Designing a minibinder against thioredoxin from unclassified Nitrososphaerota

Target sequence: MAATKTMMSSLAGPVVLTDSNFANEIAKYPIILVDFWAPWCGPCRMVSPIIEQLAREYSGRVAFGKVNVDDNQITATSFGIQSIPTNIIFKGRRAVDVMVGARSRAEIETKLKQHLASNRDSIYE

Starting binder sequence: RIKLDKDRKLSNKELEELLDELEENGGEGELSEEAEEVIIKNASERLGVPPDSFEYILKNALYMEGDIQKRFIKNIKILIKKKQ

The two are predicted to dock like this:
């Protein structure tokens, strides 16, 4: 028990989204950023640690999820994903912003702050 | 035209015919509530996803541009074949 607790230090990490849980998971959060990726994608490796960092920093304000497009083709094709990484911000189950290609932390964070500014009910602000 | 009885389990061929009809419309026609319900039930079962999850995904795809919708339906048919 103690060793398990220590190894789970990143409790606010991105949620793993699948074809089975996507609809339910994005409905849970007022704002969620979803990273569409695959293991063969070199540029996705640049975005993944940024997503992990932001998930910790924005815990309680913005949820983060990851969709492996190889394993979740139903979800990926329904959003017209043709290149990865692609990051989509959802508010109330609607896609409100799309970032195609690898983006810097500053660029992603600017988009998050824009969408958070329109939501004054954040429990951490 | 396939009979749309919600209690009837479709054969793989009948489901493919409904998906072919949806693909042909290119997302420009509205799918009847009965046809949509039958597709959701039968496709989600074969794909191994919860019906509610598939319903959201399908409805999202139906609002996309026609070529994206056609690719989605084609991919669904391919994935169903792989599960057989």
């Amino acid at each position: 028990m103690a060793a398990t607790k220590t190894m789970m230090s990143s409790l606010a990490g991105p949620v793993v989204l699948t074809d089975s849980n996507f609809a339910n998971e994005i409905a849970k959060y007022p704002i969620i950023l979803v990273d569409f990726w695959a293991p063969w994608c070199g540029p996705c490796r640049m975005v993944s640690p940024i997503i992990e960092q932001l998930a910790r920093e924005y815990s309680g304000r913005v949820a983060f999820g990851k969709v492996n497009v190889d394993d979740n083709q139903i979800t990926a094709t329904s959003f017209g994903i043709q290149s990865i990484p692609t990051n989509i911000i959802f508010k109330g189950r609607r896609a409100v912003d799309v970032m195609v290609g690898a983006r810097s932390r500053a660029e992603i964070e600017t988009k998050l702050k824009q969408h958070l500014a329109s939501n004054r009910d954040s429990i951490y602000e | 035209r396939i009979k749309l009885d919600k209690d009837r389990k479709l054969s793989n061929k009948e489901l493919e015919e409904l998906l072919d009809e949806l693909e042909e419309n290119g997302g420009e026609g509205e799918l009847s509530e009965e046809a949509e319900e039958v597709i959701i039930k039968n496709a989600s079962e074969r794909l191994g996803v919860p019906p509610d999850s598939f319903e959201y995904i399908l409805k999202n795809a139906l609002y996309m541009e026609g070529d994206i919708q056609k690719r989605f339906i084609k991919n669904i048919k391919i994935l169903i074949k792989k599960k057989q």

Every structure and binding outcome here comes from computational prediction rather than measurement.

1. Problem: Suppose the binder carries A to M at position 35, in its second helix. Is it predicted to bind more poorly than the starting design? Solution: No, it is predicted to bind better. Neither alanine nor methionine makes steady contact with the target, so the interface does not explain the gain. This variant becomes the best design so far, and M35 is carried forward.

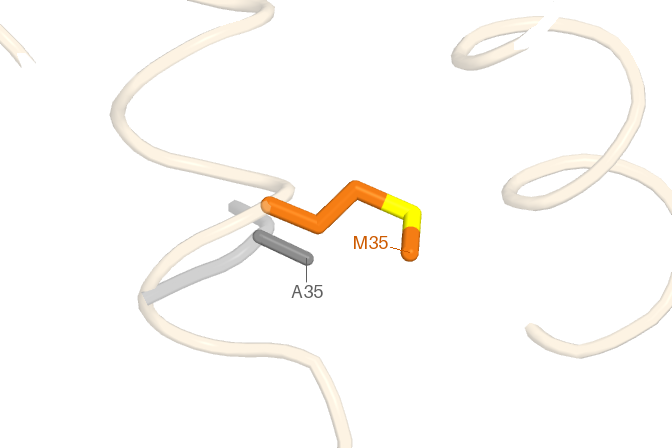
A to M at position 35, with no target residue near enough to draw; close-ups show old side chains in gray, new ones in orange and target residues in blue. These views use one predicted model apiece and draw its polar contacts as dashes; the text goes by what most predictions agree on, which may be fewer bonds.

2. Problem: Do P to M at position 50 and L to A at position 79 together help or harm predicted binding? Solution: They harm it, and both are dropped. The binder's loop residue P50 rests on target S20, whereas methionine only grazes N24. In the fourth helix, binder L79 lies against target Q73 and I74, while alanine hardly reaches I74. Binder F54 and N75 also lose their contacts with target I74 and T77, although binder R71 picks up T77. Looser packing is a plausible cause, but neither mutation can be singled out.

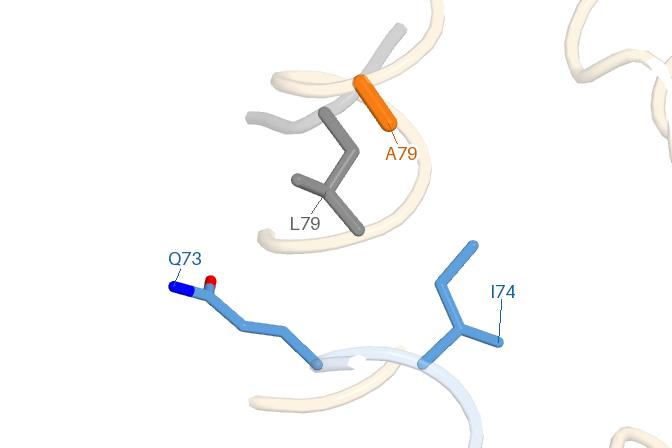
L to A at position 79, with target Q73 and I74.

3. Problem: Predict the effect on complex formation of V to L at position 49 with I to F at position 76. Solution: It is predicted to be strongly disfavoured. In the binder's loop, L49 keeps valine's contact with target D19 and adds S20. In the fourth helix, however, F76 loses isoleucine's hold on target I74, as does binder F54 in the third. Disruption around I74 may be responsible, though this pair alone cannot establish that. Neither mutation is kept.

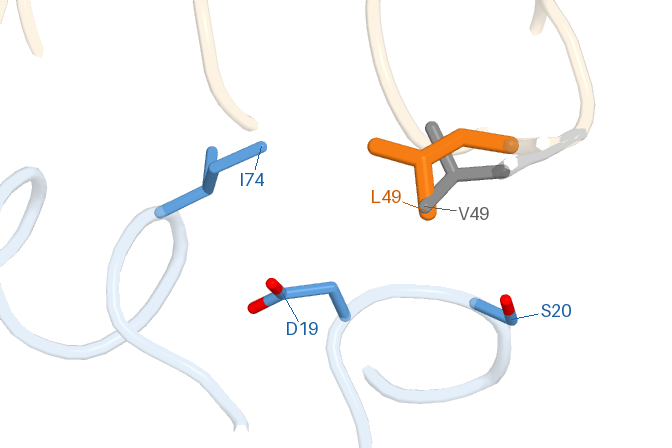
V to L at position 49, with target D19, S20 and I74.

4. Problem: Suppose the binder has A to G at position 61 and F to L at position 72. Is poorer binding expected? Solution: Yes, far poorer, and the variant is discarded. In the best design so far, A61 in the third helix touches target S78, and F72 in the fourth spans target I74, T77 and S78. The variant has no reliable predicted placement, so its contacts are unknown. Both mutations remove nonpolar surface, and glycine can also destabilize a helix, so either could contribute.

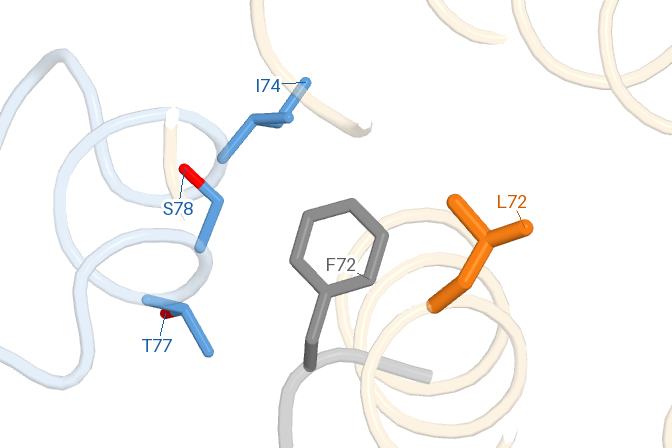
F to L at position 72, overlaid on the earlier pose with target I74, T77 and S78.

5. Problem: Does I to V at position 76 help or harm predicted binding? Solution: Neither, really. Binder I76 sits against target I74, and valine, one carbon shorter, only brushes it. A small loss of packing seems tolerable here, but the best design so far keeps isoleucine.

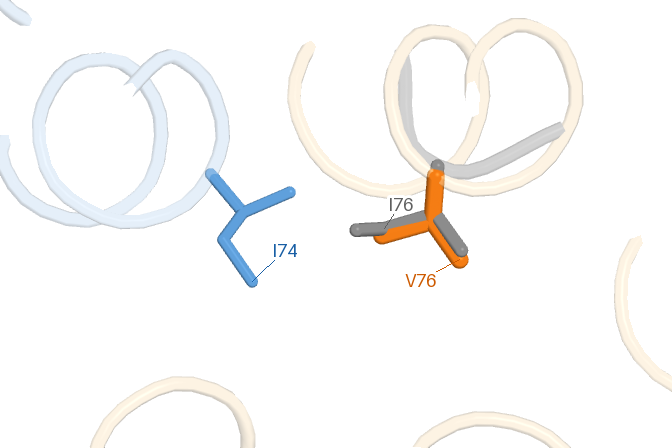
I to V at position 76, with target I74.

6. Problem: Predict how I to F at position 76, on its own, affects complex formation. Solution: The complex is predicted to be strongly disfavoured. Where binder I76 meets target I74, phenylalanine leaves the binder without a dependable pose. Since valine is tolerated, the likely problem is fitting a bulky ring into a space suited to a compact side chain. This mutation could by itself account for the result of variant 3, and I76 stays.

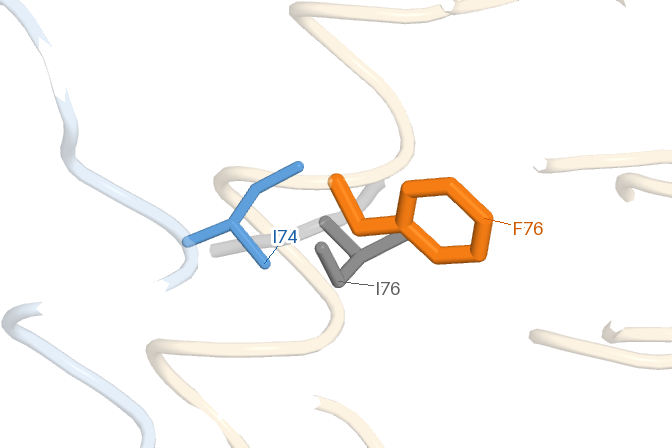
I to F at position 76, with target I74.

7. Problem: Suppose Y to F at position 56 accompanies F to Y at position 72. Is the binder predicted to be poorer? Solution: Yes, much poorer, with no trustworthy pose. Binder Y56, in the third helix, lies against target F22, A23, I26 and R93 and hydrogen bonds to the R93 backbone. Phenylalanine lacks the hydroxyl for such a bond. Meanwhile, tyrosine at 72 adds a polar group to the ring that covers target I74, T77 and S78. Either could be costly, and both are rejected.

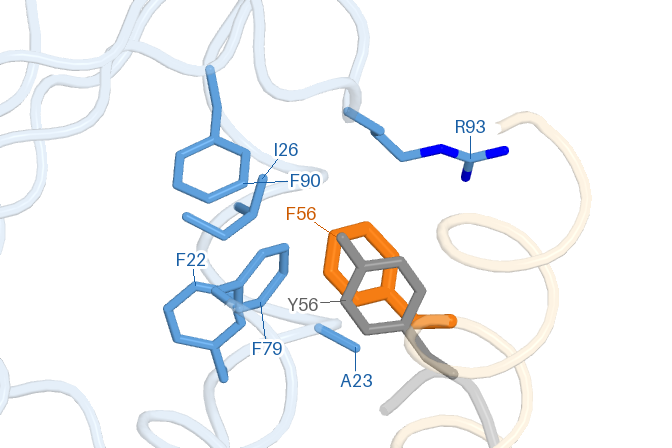
Y to F at position 56, with target F22, A23, I26, F79, F90 and R93.

8. Problem: Is F to M at position 72 a help or a harm to predicted binding? Solution: A large harm, so F72 remains. The binder's ring normally covers target I74, T77 and S78, but with methionine the complex cannot be modelled confidently. Methionine is also hydrophobic, which suggests that this site needs the broad, rigid shape of phenylalanine as well as its nonpolar character.

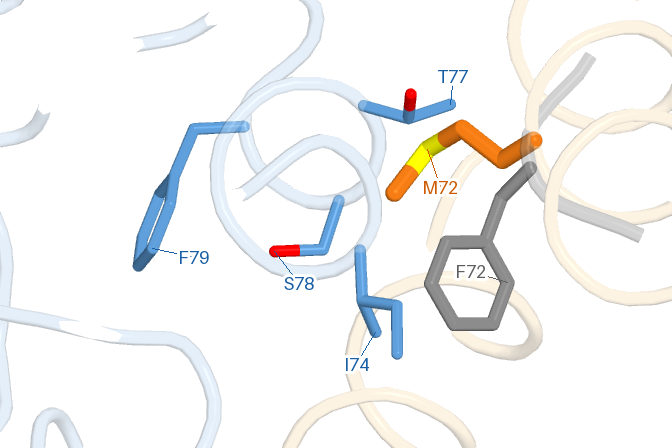
F to M at position 72, overlaid on the earlier pose with target I74, T77, S78 and F79.

9. Problem: Predict the outcome for complex formation of Y to F at position 56 with L to M at position 58. Solution: It is predicted to be heavily disfavoured, and no reliable pose emerges. Binder L58, in the third helix, has no steady target contact, whereas Y56 hydrogen bonds to the backbone of target R93. Losing that hydroxyl is the natural suspect, as it also occurs in variant 7, but it is never tested alone. Neither mutation is adopted.

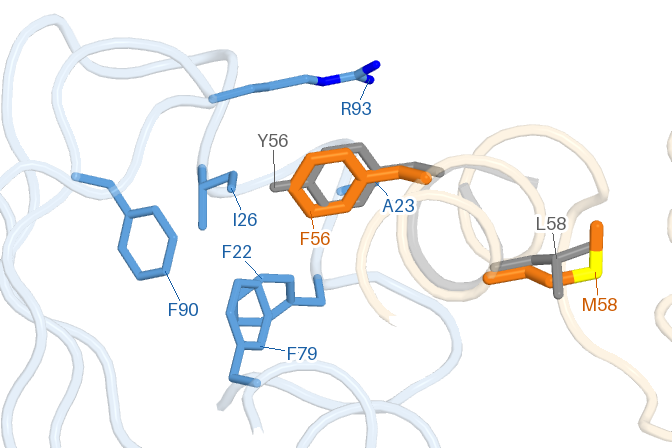
Y to F at position 56 and L to M at position 58, with target F22, A23, I26, F79, F90 and R93.

10. Problem: Suppose V to L at position 49 comes with F to I at position 54. Would predicted binding be poorer? Solution: Yes, by a wide margin, and the pair is dropped. Binder V49 touches target D19, and F54 reaches target I74 from the third helix; the variant's placement is too uncertain to interpret. Replacing the ring with a smaller, branched side chain may loosen the packing around I74, but L49 could share the blame.

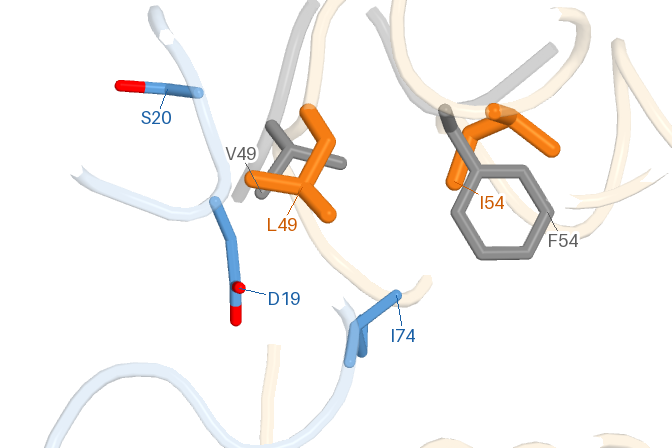
V to L at position 49 and F to I at position 54, with target D19, S20 and I74.

11. Problem: Does S to V at position 53 help or harm binding in the prediction? Solution: It harms it greatly, leaving no credible pose. Binder S53, in the third helix, hydrogen bonds to the backbone of target S20. Valine has no hydroxyl and is bulkier, so it probably forfeits that bond and may crowd the target's loop. Serine is retained.

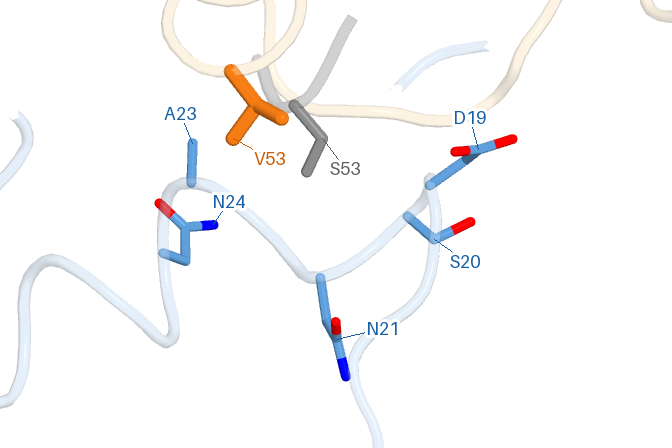
S to V at position 53, with target D19, S20, N21, A23 and N24.

12. Problem: Predict what L to F at binder position 79 does to complex formation. Solution: It is predicted to disfavour it strongly. Leucine contacts target Q73 and I74, while phenylalanine keeps Q73 but trades I74 for T77. Binder F54 also loses I74. The larger ring appears to unsettle the hydrophobic cluster around that target residue, so leucine stays.

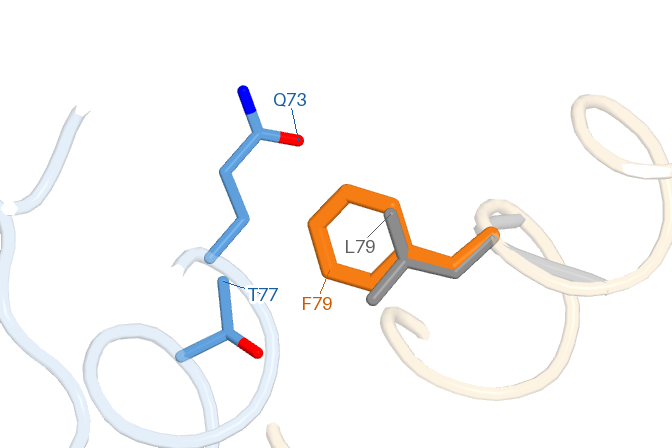
L to F at position 79, with the old binder overlaid on the new pose beside target Q73 and T77.

13. Problem: Suppose the binder gains L to I at position 31 and G to K at position 66. Is it expected to be a poorer binder? Solution: No, a better one is predicted. Neither position steadily contacts the target before or after, and binder N75 even loses its contact with target T77, so contacts offer no explanation. Position 31 is in a loop and 66 in the fourth helix, which lysine might stabilize better than glycine, but the two effects cannot be separated. Both mutations join M35 in the best design so far.

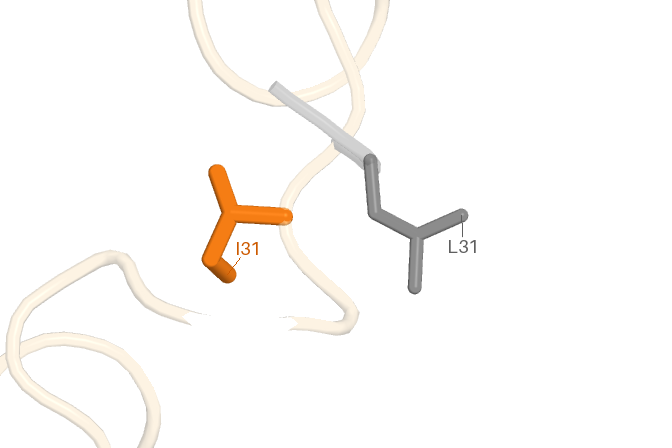
L to I at position 31, with the old binder overlaid on the new pose and no target residue near enough to draw.

14. Problem: Does F to N at position 72 help or harm predicted binding? Solution: It harms it severely, and the binder no longer docks convincingly. Small, polar asparagine presumably cannot replace the ring's packing against target I74, T77 and S78. F72 is kept.

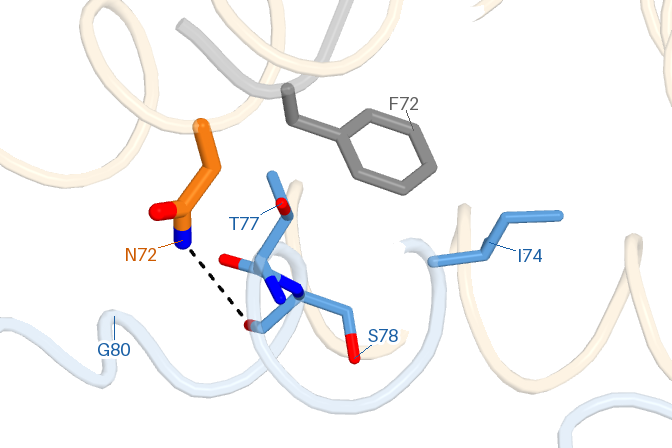
F to N at position 72, with target I74, T77, S78 and G80.

15. Problem: Predict the effect of Y to K at position 56 on complex formation. Solution: It is predicted to be disfavoured. Binder Y56 contacts target F22, A23, I26, F79 and R93, with a hydrogen bond to the R93 backbone. Lysine keeps only A23 and bonds to N24 instead. Elsewhere, binder V49 moves from target D19 to I74, binder I57 and N75 gain target D19 and T77, and binder N60 loses its bond to the target S78 backbone. The new contacts apparently cannot make up for a ring covering a largely hydrophobic patch, so Y56 stays.

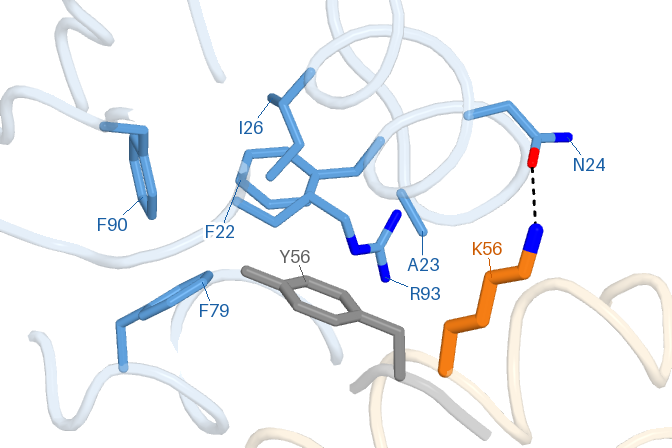
Y to K at position 56, with target F22, A23, N24, I26, F79, F90 and R93.

16. Problem: Suppose F to D at position 54 is combined with F to L at position 72. Is poorer binding predicted? Solution: Yes, far poorer, with no dependable pose. Both binder rings normally press on target I74. Aspartate would put a charge beside that nonpolar side chain, and leucine offers less surface than phenylalanine. Their separate costs are unknown, and neither is carried forward.

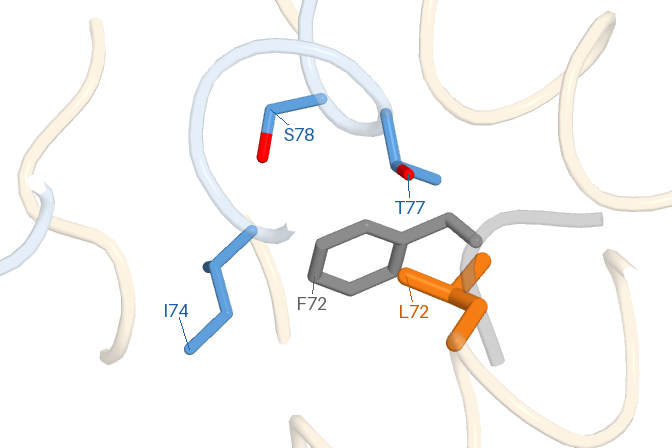
F to L at position 72, with target I74, T77 and S78.

17. Problem: Does I to L at position 57, in the binder's third helix, help or harm predicted binding? Solution: It helps greatly. Isoleucine contacts only target I74, whereas leucine reaches I74, T75 and S78 and forms a backbone hydrogen bond to S78. Binder S53 now also packs against target S20, binder N60 adds a hydrogen bond to target S78, and binder N75 regains target T77. Leucine is the same size but branches farther from the backbone, which probably lets the helix seat more closely. L57 enters the best design so far.

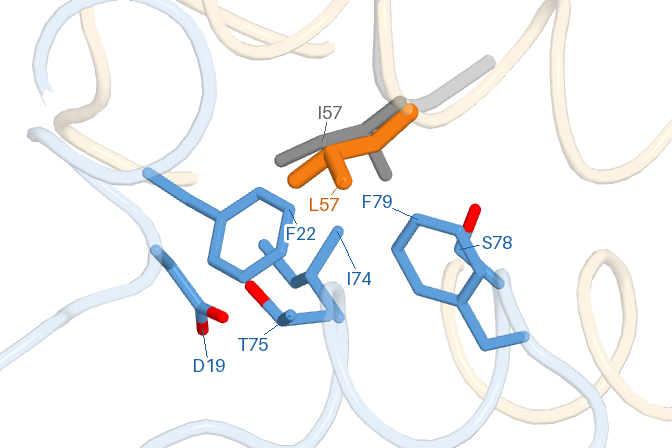
I to L at position 57, with target D19, F22, I74, T75, S78 and F79.

18. Problem: Predict the outcome of M to Q at position 64 for complex formation. Solution: It is predicted to be essentially unaffected. The binder's loop residue M64 rests on target F79, while the more polar glutamine only skims S78 and F79. This contact seems to contribute little, and the best design so far keeps methionine.

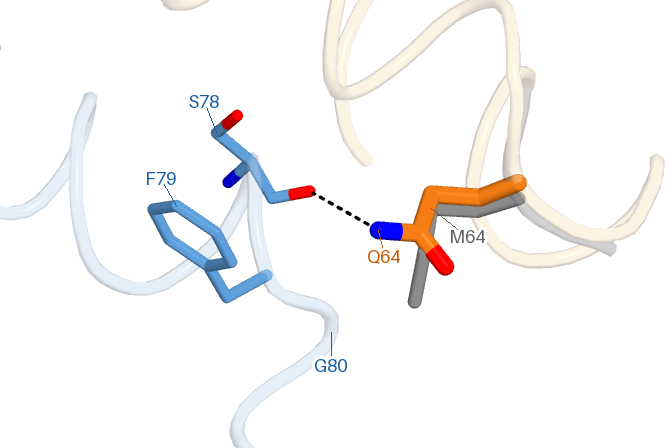
M to Q at position 64, with target S78, F79 and G80.

19. Problem: Suppose Y to R at position 56 is paired with M to Y at position 64. Is the binder predicted to be poorer? Solution: Yes, and both mutations are left out. Binder Y64 preserves methionine's contact with target F79. Binder R56, however, keeps only target A23 from tyrosine's patch, loses the backbone hydrogen bond and brings a positive charge near target R93. Position 56 is the likelier cause, in line with the lysine variant, though it is not isolated here.

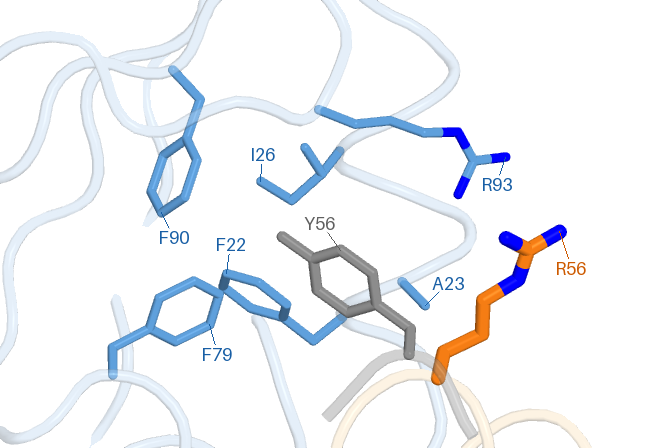
Y to R at position 56, with target F22, A23, I26, F79, F90 and R93.

The overall best is variant 17, which combines I31, M35, L57 and K66. It has a confidently modelled interface and is predicted to bind far better than the starting design.

Final binder sequence: RIKLDKDRKLSNKELEELLDELEENGGEGEISEEMEEVIIKNASERLGVPPDSFEYLLKNALYMEKDIQKRFIKNIKILIKKKQ

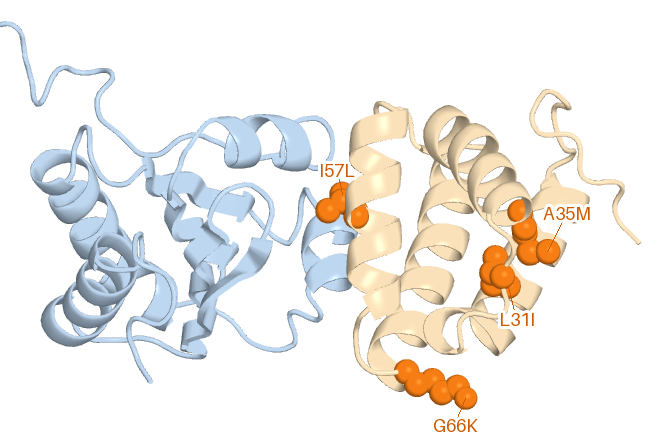
The final complex, with the target in pale blue, the binder in pale orange and side chains that differ from the start as orange spheres.

The predictions favour a closely fitted hydrophobic cluster around target I74, supplied by binder L47, F54, L57, F72, I76 and L79. Shape matters within it: leucine is preferred to isoleucine at 57, phenylalanine outperforms every replacement tried at 72, and 76 accepts isoleucine or valine. On the neighbouring patch of target F22, A23, I26 and F79, they favour tyrosine at binder position 56, whose ring covers the surface while it bonds to the target R93 backbone.

Polar binder residues complete the modelled interface, with a small serine at 53 bonding to target S20, N60 to target S78, and N75 to target Q73 and T77. Binder position 64 tolerates glutamine, and mutations away from the interface can improve predicted binding for reasons the contacts do not reveal. The predictions argue against phenylalanine at binder positions 76 and 79, valine at 53, positive charge at 56 and, less certainly, giving up the ring at 54 or the hydroxyl at 56.